This site asks a binder to handle two kinds of chemistry at once. One part is polar and acidic, with carboxylates, amides and exposed backbone that need partners once water is displaced. Next to it lies a mostly nonpolar surface running toward the C-terminal tail. The target is the bacterial molybdopterin synthase sulfur carrier subunit, and the binder is an antibody Fv.

Target sequence: MKLNVLLFGVTKEIIGESPQQIEIQGETVKDLRDHLLNNYSKLSGLNSLMIAVNNEYAENDLQLKESDEIALIPPVSGG

Starting design: VH: EVKLVESGGGLVKPGGSLKLSCTASGIDIKTTQMSWVRQIPEKRLEWVASIRRKNRLYYPDSVKGRFTISRDNVRNILYLQMSSLRSEDTALYYCARGFPFDYWGQGTLVTVSS VL: DIVMTQAAFSNPVTLGTSASISCRSTKSLLDDEGFIHLYWYLQKPGQSPQLLIYQLLYRYSGVPDRFSSSGSGTDFTLRISRVEAEDVGVYYCAQEQNNRYTFGGGTKLEIK

This is the structural model for those sequences.
């Protein structure tokens, strides 16, 4: 599925310009998170990565739609 | 374009009830957090209710048990059912989208007075 | 609940100079994952609030880069460089923890 993903802070340096189209195999937030960690190894250097879907923090089991507004928000410290 | 329009405000006596509505366009309210935030005129803002995914509901202690947030996902309308109203509930009530509140309506005024 | 404290007024500023608005919380807003769930809003006269900054550091879409935010723990600052007439209004900080939100009392920015 093809997702439109807003990038903030260091995620722009690691991944690219915001917004970014990201194609994943699967349909959950966990699938997106795994895709990102597998394809962008520098993301593993962050303490964590917040994924927001439609302006709400998203749990890993949340089902995604191609129309969703997705944002990657890095932590402010320890990065 | 996202647009939120509140209605249903008015004058109500203490102990009374009132139901506010927020009509949304440009978004599907079932896919995002929706909230009510109130403002005492020219004073502080106070969050009063949120509905999240899986219909999880959140309230501050000041209104818990008296206010109920709900939504009609077919009509795309957010509701706030208020009961046991008190004078301190007098405020301008905003409908707001998101976990940061990134879109706000114009507000609907609720006056609780004898 | 976490109380957010702001002074009711900033010192009046001259157009083109910098302003700073302070916000303090009664409890540290830094969570165990390294996030600070702090937000800044501007309410211009006669308007609804508008989001400026979220998650302490990130400007909302369309917010000019002369707005910036910093802080750690319990002390937070919104800085406005090169203040313009359109910046007049009341600035609110807000926090989110455990799906509960609290706002500061607001700080009015005035131009000399």

All structures and outcomes here are computed, not measured, so any effect on binding may be mistaken. Binder residues carry H: for the heavy chain or L: for the light chain, and target residues have no prefix. Numbering is sequential along each chain and follows no antibody scheme. Each mutant is compared with the template, the best design so far.

At the start, the heavy chain faces the polar stretch from Asn54 to Asp61, while the light chain covers Phe8, Met50 and Ile73 through Ser77.

## Mutant 1: H:T32G + H:F99D + L:Y54F

The predicted effect of H:T32G + H:F99D + L:Y54F is strongly negative, and the starting design remains the template. In that design, H:Thr32 in CDR-H1 hydrogen-bonds to the Asn54 backbone, and framework residue L:Tyr54 rests against Phe8. H:Phe99 in CDR-H3 lies across Ala52, Asn55, Glu56 and Tyr57.

The mutant has no reliable pose. Glycine removes a hydrogen-bonding side chain and aspartate brings negative charge toward Glu56. Either could be costly, but the replacements cannot be judged separately here.

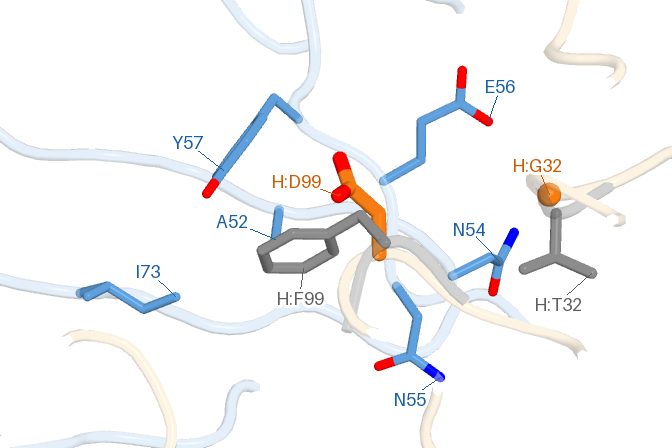
H:F99D and H:T32G laid onto the template's pose near Asn54, Asn55, Glu56 and Tyr57, with old side chains gray, new ones orange and target residues blue. Throughout, dashed lines are the polar contacts of just the one model drawn; some don't hold up in repeat predictions, and the text doesn't count them.

## Mutant 2: H:T31S + H:F99N + L:F35Y

H:T31S + H:F99N + L:F35Y comes out ahead in the prediction and becomes the template. In CDR-L1, L:Phe35 sits against Ser48, Met50, Pro74 and Pro75. Tyrosine trades the Ser48 contact for Ile73 and hydrogen-bonds to the backbone of Met50 and Ile73.

H:Asn99 keeps the backbone hydrogen bond to Asn55 but packs only against Tyr57, and H:Ser31 grazes Asn54 just as threonine does. The new tyrosine bonds are a plausible source of the gain, though no replacement is isolated.

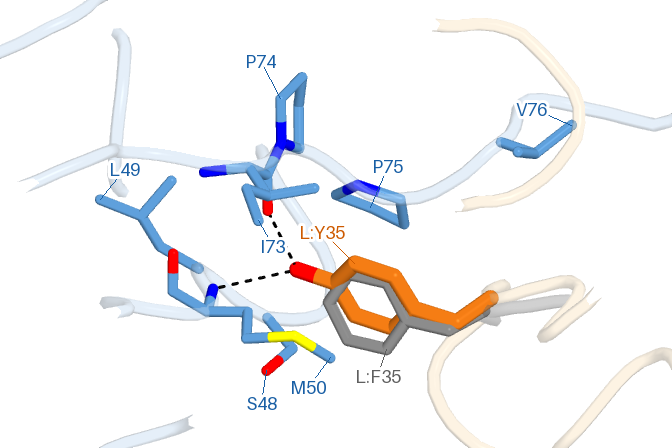
L:F35Y beside Ser48, Met50, Ile73, Pro74 and Pro75.

## Mutant 3: L:Y35N

L:Y35N scores far below the template and is dropped. No dependable pose emerges. Asparagine can form hydrogen bonds, but it probably lacks the reach to meet the Met50 and Ile73 backbone, and it has no ring to lay against Pro74 and Pro75.

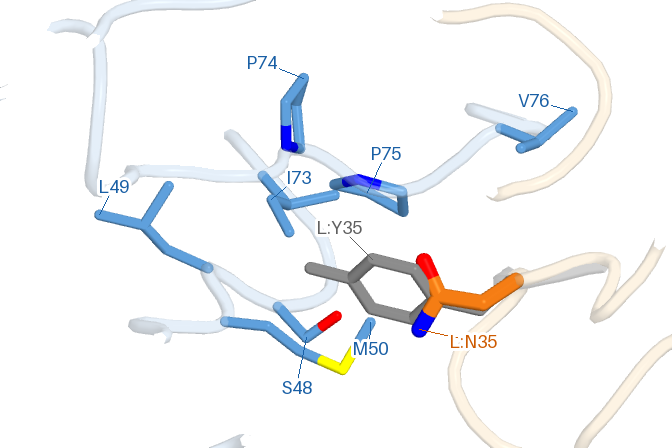
L:Y35N with Met50, Ile73, Pro74 and Pro75.

## Mutant 4: H:P100M

For H:P100M the predicted effect is positive, and the replacement is kept. H:Pro100 in CDR-H3 offers a backbone hydrogen bond to Asn55, whereas methionine packs against both Asn55 and Tyr57.

Nearby bonds shift as well. H:Asn99 reaches the Tyr57 backbone, H:Arg97 reaches the Asn54 backbone, and H:Thr32 switches from Asn54 to Glu56, while H:Gln33 and H:Arg53 give up some contact. The longer side chain and a loop freed from proline's ring may both help.

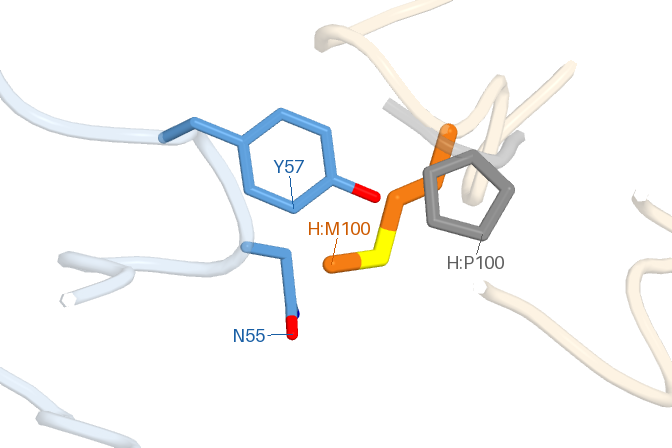
H:P100M next to Asn55 and Tyr57.

## Mutant 5: L:L30F

L:L30F comes out behind in the prediction, so leucine stays. L:Leu30 in CDR-L1 only brushes Val76 and Ser77, while phenylalanine packs against Val76. The added contact does not explain the loss, although a bulkier ring might fit less well within the loop.

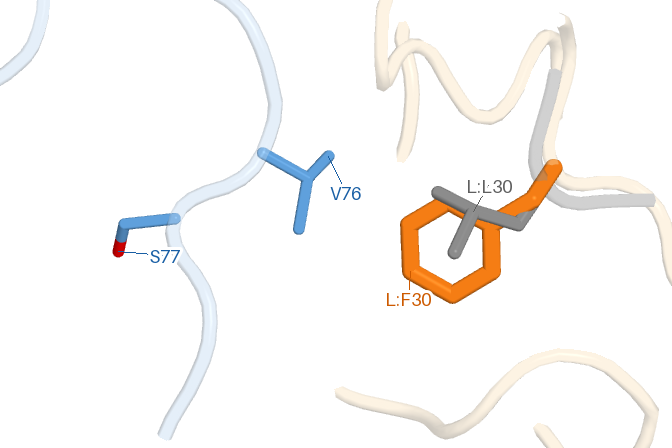
L:L30F near Val76 and Ser77.

## Mutant 6: L:Y35I

The predicted effect of L:Y35I is large and negative, leaving the template unchanged. As with asparagine, the complex cannot be placed with confidence. Isoleucine is nonpolar, but it is short and branched and cannot supply tyrosine's backbone-directed hydrogen bonds. Hydrophobicity alone seems insufficient against Met50 and the prolines.

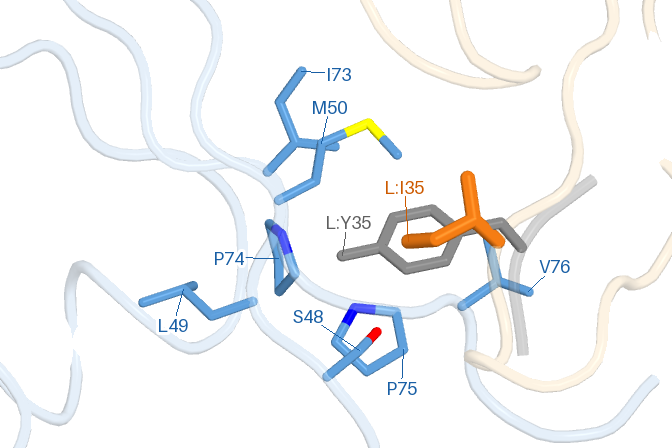
L:Y35I among Met50, Ile73, Pro74 and Pro75.

## Mutant 7: H:N99F

Restoring the original residue with H:N99F scores above the template, and this mutant takes its place. H:Asn99 touches Glu56 and Tyr57 and bonds to the Tyr57 backbone. Phenylalanine gives up that bond but spreads over Ala52, Asn55, Glu56 and Tyr57, with its own backbone bonded to Asn55.

H:Thr32 turns from Glu56 to the backbone of Asn54 and Asn55, and H:Met100 loses touch with Tyr57. Broad coverage by a ring appears to be worth more here than a small amide, which suggests that mutant 2 gains despite its asparagine.

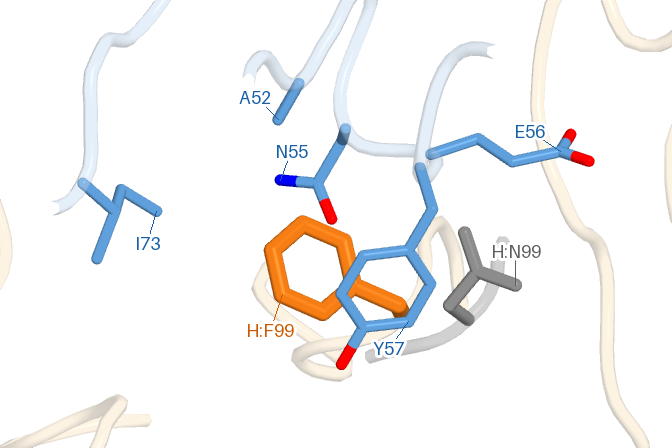
H:N99F against Ala52, Asn55, Glu56 and Tyr57.

## Mutant 8: L:Y35R

With L:Y35R the design falls far behind in the prediction, and tyrosine is retained. Arginine does find a pose, packing against Met50 and Pro75 and hydrogen-bonding to Ser48 and the backbone of Ile73 and Pro74. It loses tyrosine's packing with Ile73 and Pro74 and the bond to Met50. A flexible, charged side chain probably pays heavily to shed water on this nonpolar patch, where it forms no salt bridge.

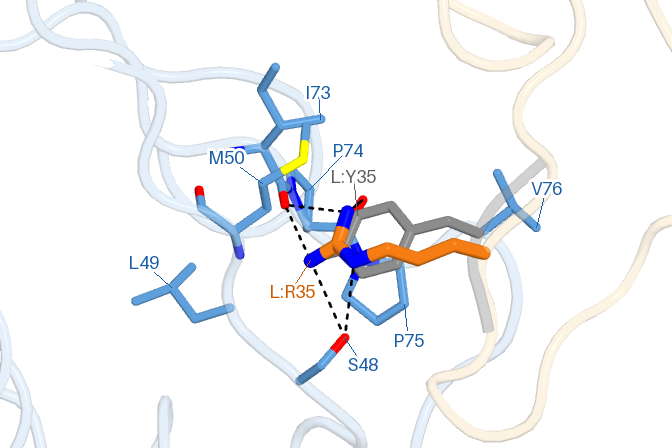
L:Y35R alongside Ser48, Met50, Ile73, Pro74 and Pro75.

## Mutant 9: L:I36L

L:I36L scores below the template and is not kept. Both isomers pack against Val76 from CDR-L1, so the contacts do not account for the difference.

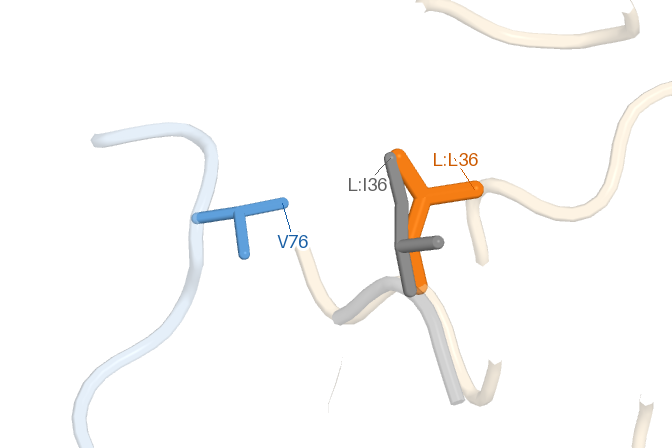
L:I36L beside Val76.

## Mutant 10: L:Y54F

L:Y54F, tried alone, comes out ahead in the prediction and is carried forward. Tyrosine at this framework position touches Phe8, and phenylalanine touches both Phe8 and Ile73. Removing the hydroxyl plausibly lets the ring settle closer to these nonpolar side chains.

Elsewhere, L:Tyr58 gains a hydrogen bond to the Pro74 backbone, H:Arg97 forms a salt bridge with Glu69, and H:Thr32 packs against Asn54. The result points to the heavy-chain replacements as the likely trouble in mutant 1, although the template has since changed.

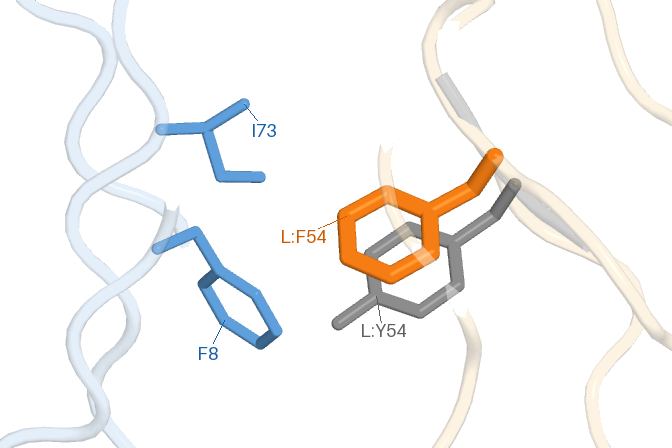
L:Y54F with Phe8 and Ile73.

## Mutant 11: H:R53K + H:F99L + H:D102T

The predicted effect of H:R53K + H:F99L + H:D102T is strongly negative, and none of them is adopted. H:Arg53 in CDR-H2 forms a salt bridge with Glu56, bonds to the backbone of Val53 and Tyr57, and packs against Leu62. Lysine keeps the charge but holds no lasting contact, perhaps because it lacks arginine's flat array of hydrogen-bond donors.

H:Leu99 retains only the contact with Tyr57, and H:Thr102 merely touches Asn55 where aspartate hydrogen-bonds to it. The grip on the polar stretch loosens in several places, so the loss cannot be assigned to one replacement.

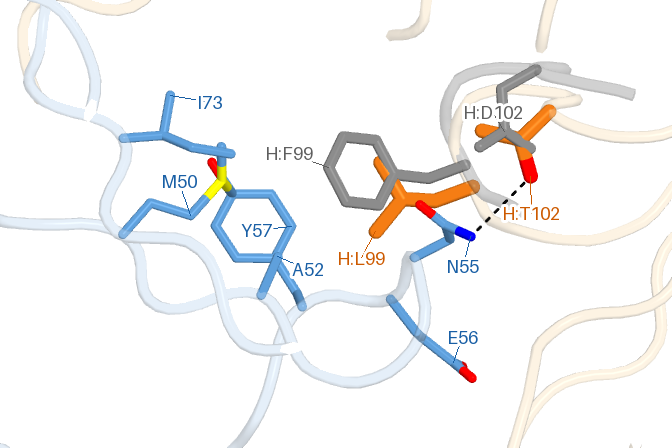
H:F99L and H:D102T near Ala52, Asn55, Glu56 and Tyr57.

## Mutant 12: L:E33L

L:E33L scores about level with the template, which stays. L:Glu33 in CDR-L1 bonds to Ser48 through its backbone. Leucine keeps that bond, adds a backbone bond to Asn47 and packs against Ser48. Since the bonding runs through the main chain, the side chain may matter little.

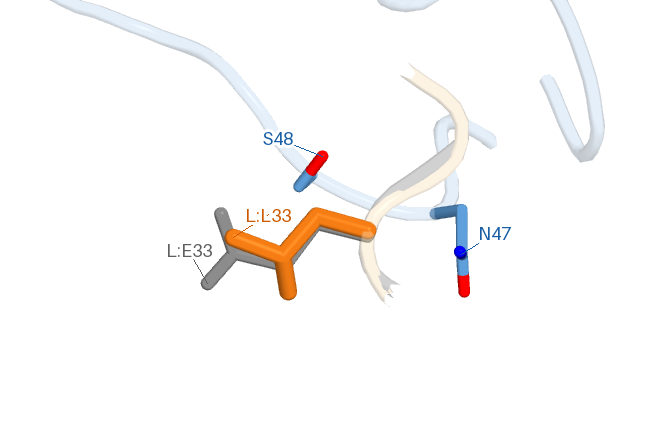
L:E33L next to Asn47 and Ser48.

## Mutant 13: L:Y58F

For L:Y58F the predicted effect is neutral, and the template keeps tyrosine. This CDR-L2 ring packs against Phe8, Ile73 and Pro74 in either form, and only the hydrogen bond to the Pro74 backbone disappears. The ring seems to do most of the work.

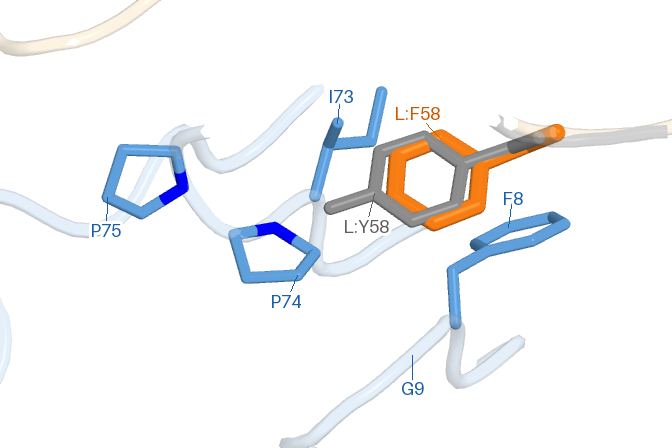
L:Y58F facing Phe8, Ile73 and Pro74.

## Mutant 14: H:R56I

H:R56I comes out roughly even in the prediction and is not carried forward. H:Arg56 in CDR-H2 forms a salt bridge with Glu59, while isoleucine makes no persistent contact. The bridge may be worth little because water competes for both charges, or because H:Lys54 also pairs with Glu59 in the template.

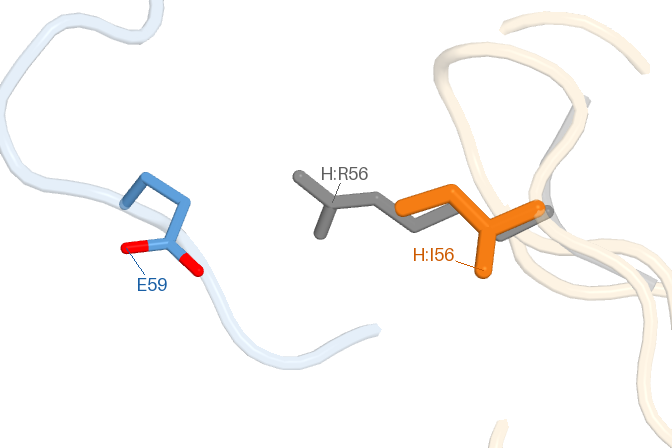
H:R56I near Glu59.

## Mutant 15: H:S31E + L:E33K + L:Y35F

Together, H:S31E + L:E33K + L:Y35F score much the same as the template, which stands. Where H:Ser31 only skims the target, glutamate hydrogen-bonds to Asn54 and pairs with Lys65, but also approaches the like charge of Asp68. L:Lys33 bonds to Asn47 and Ser48 through its backbone.

L:Phe35 loses tyrosine's hydrogen bonds and its contact with Ile73, yet packs against Ser48, Leu49, Met50, Pro74 and Pro75. Gains and losses may cancel. Still, the contrast with asparagine, isoleucine and arginine suggests that the aromatic ring matters more than its hydroxyl.

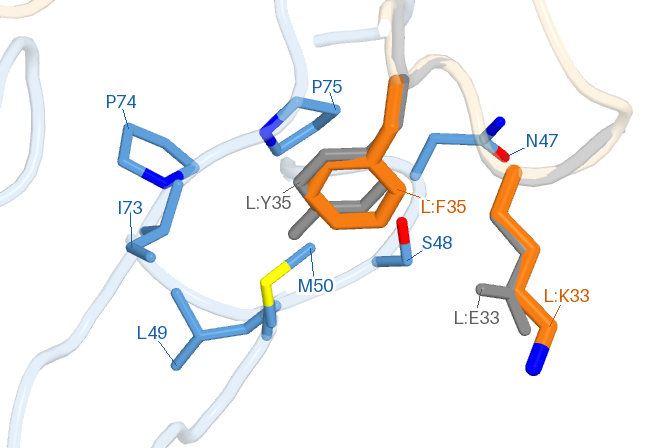
L:Y35F and L:E33K with Asn47, Ser48, Met50, Pro74 and Pro75.

## Mutant 16: L:I36M

The predicted effect of L:I36M is negligible, so isoleucine remains. Methionine packs against Val76, as isoleucine and leucine do. Its flexible chain might adapt to a space that leucine fits less well, but the contacts do not distinguish them.

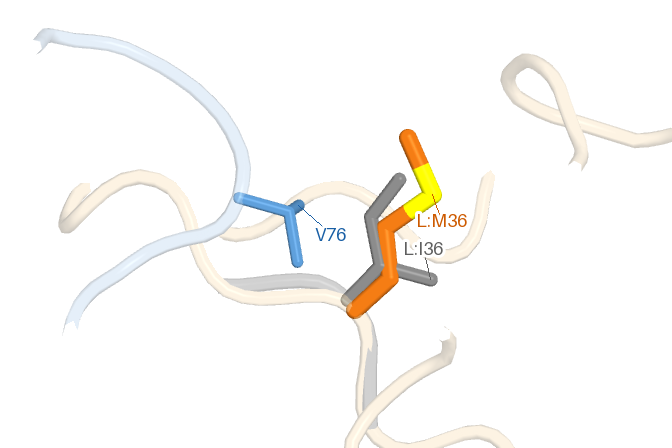
L:I36M against Val76.

## Mutant 17: H:S31T + H:R56S + L:E33L

H:S31T + H:R56S + L:E33L comes out neither ahead nor behind in the prediction, and the template is unchanged. H:Thr31 packs against Asn54, which serine only grazes. H:Ser56 gives up the Glu59 salt bridge, and L:Leu33 again adds contact with Asn47 and Ser48.

H:Arg53 also loses its salt bridge with Glu56, with no evident net cost. The result agrees with the tolerance seen at H:56 and L:33 when each is changed alone.

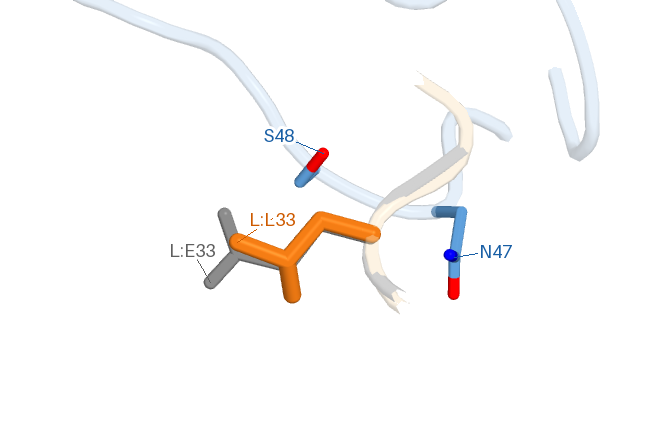
L:E33L beside Asn47 and Ser48.

## The resulting design

The best design overall is mutant 10, which differs from the start by H:T31S + H:P100M + L:F35Y + L:Y54F. It scores far above the starting design, and its interface is predicted with confidence.

Final sequence: VH: EVKLVESGGGLVKPGGSLKLSCTASGIDIKSTQMSWVRQIPEKRLEWVASIRRKNRLYYPDSVKGRFTISRDNVRNILYLQMSSLRSEDTALYYCARGFMFDYWGQGTLVTVSS VL: DIVMTQAAFSNPVTLGTSASISCRSTKSLLDDEGYIHLYWYLQKPGQSPQLLIFQLLYRYSGVPDRFSSSGSGTDFTLRISRVEAEDVGVYYCAQEQNNRYTFGGGTKLEIK

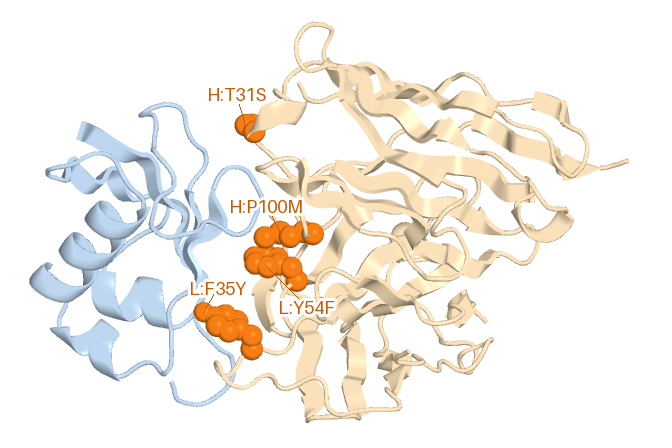
The whole final complex, with the target pale blue, the binder pale orange and the side chains that differ from the start as orange spheres.

On the nonpolar surface, the predictions favor aromatic rings. L:35 needs one against Met50, Pro74 and Pro75, with tyrosine also able to bond to exposed backbone. Phenylalanine is preferred at L:54, beside Phe8 and Ile73, and either ring serves at L:58. Val76 is suited by isoleucine or methionine at L:36.

Along the polar stretch, they favor phenylalanine at H:99 and methionine at H:100, packed around Asn55 amid backbone hydrogen bonds. H:Thr32, H:Arg53 and H:Asp102 supply further bonds and seem worth keeping, although each is replaced only in combination. H:31, H:56 and L:33 appear tolerant of varied side chains.

The predictions argue against short, aliphatic or charged substitutes for the ring at L:35, smaller residues at H:99, phenylalanine at L:30 and leucine at L:36.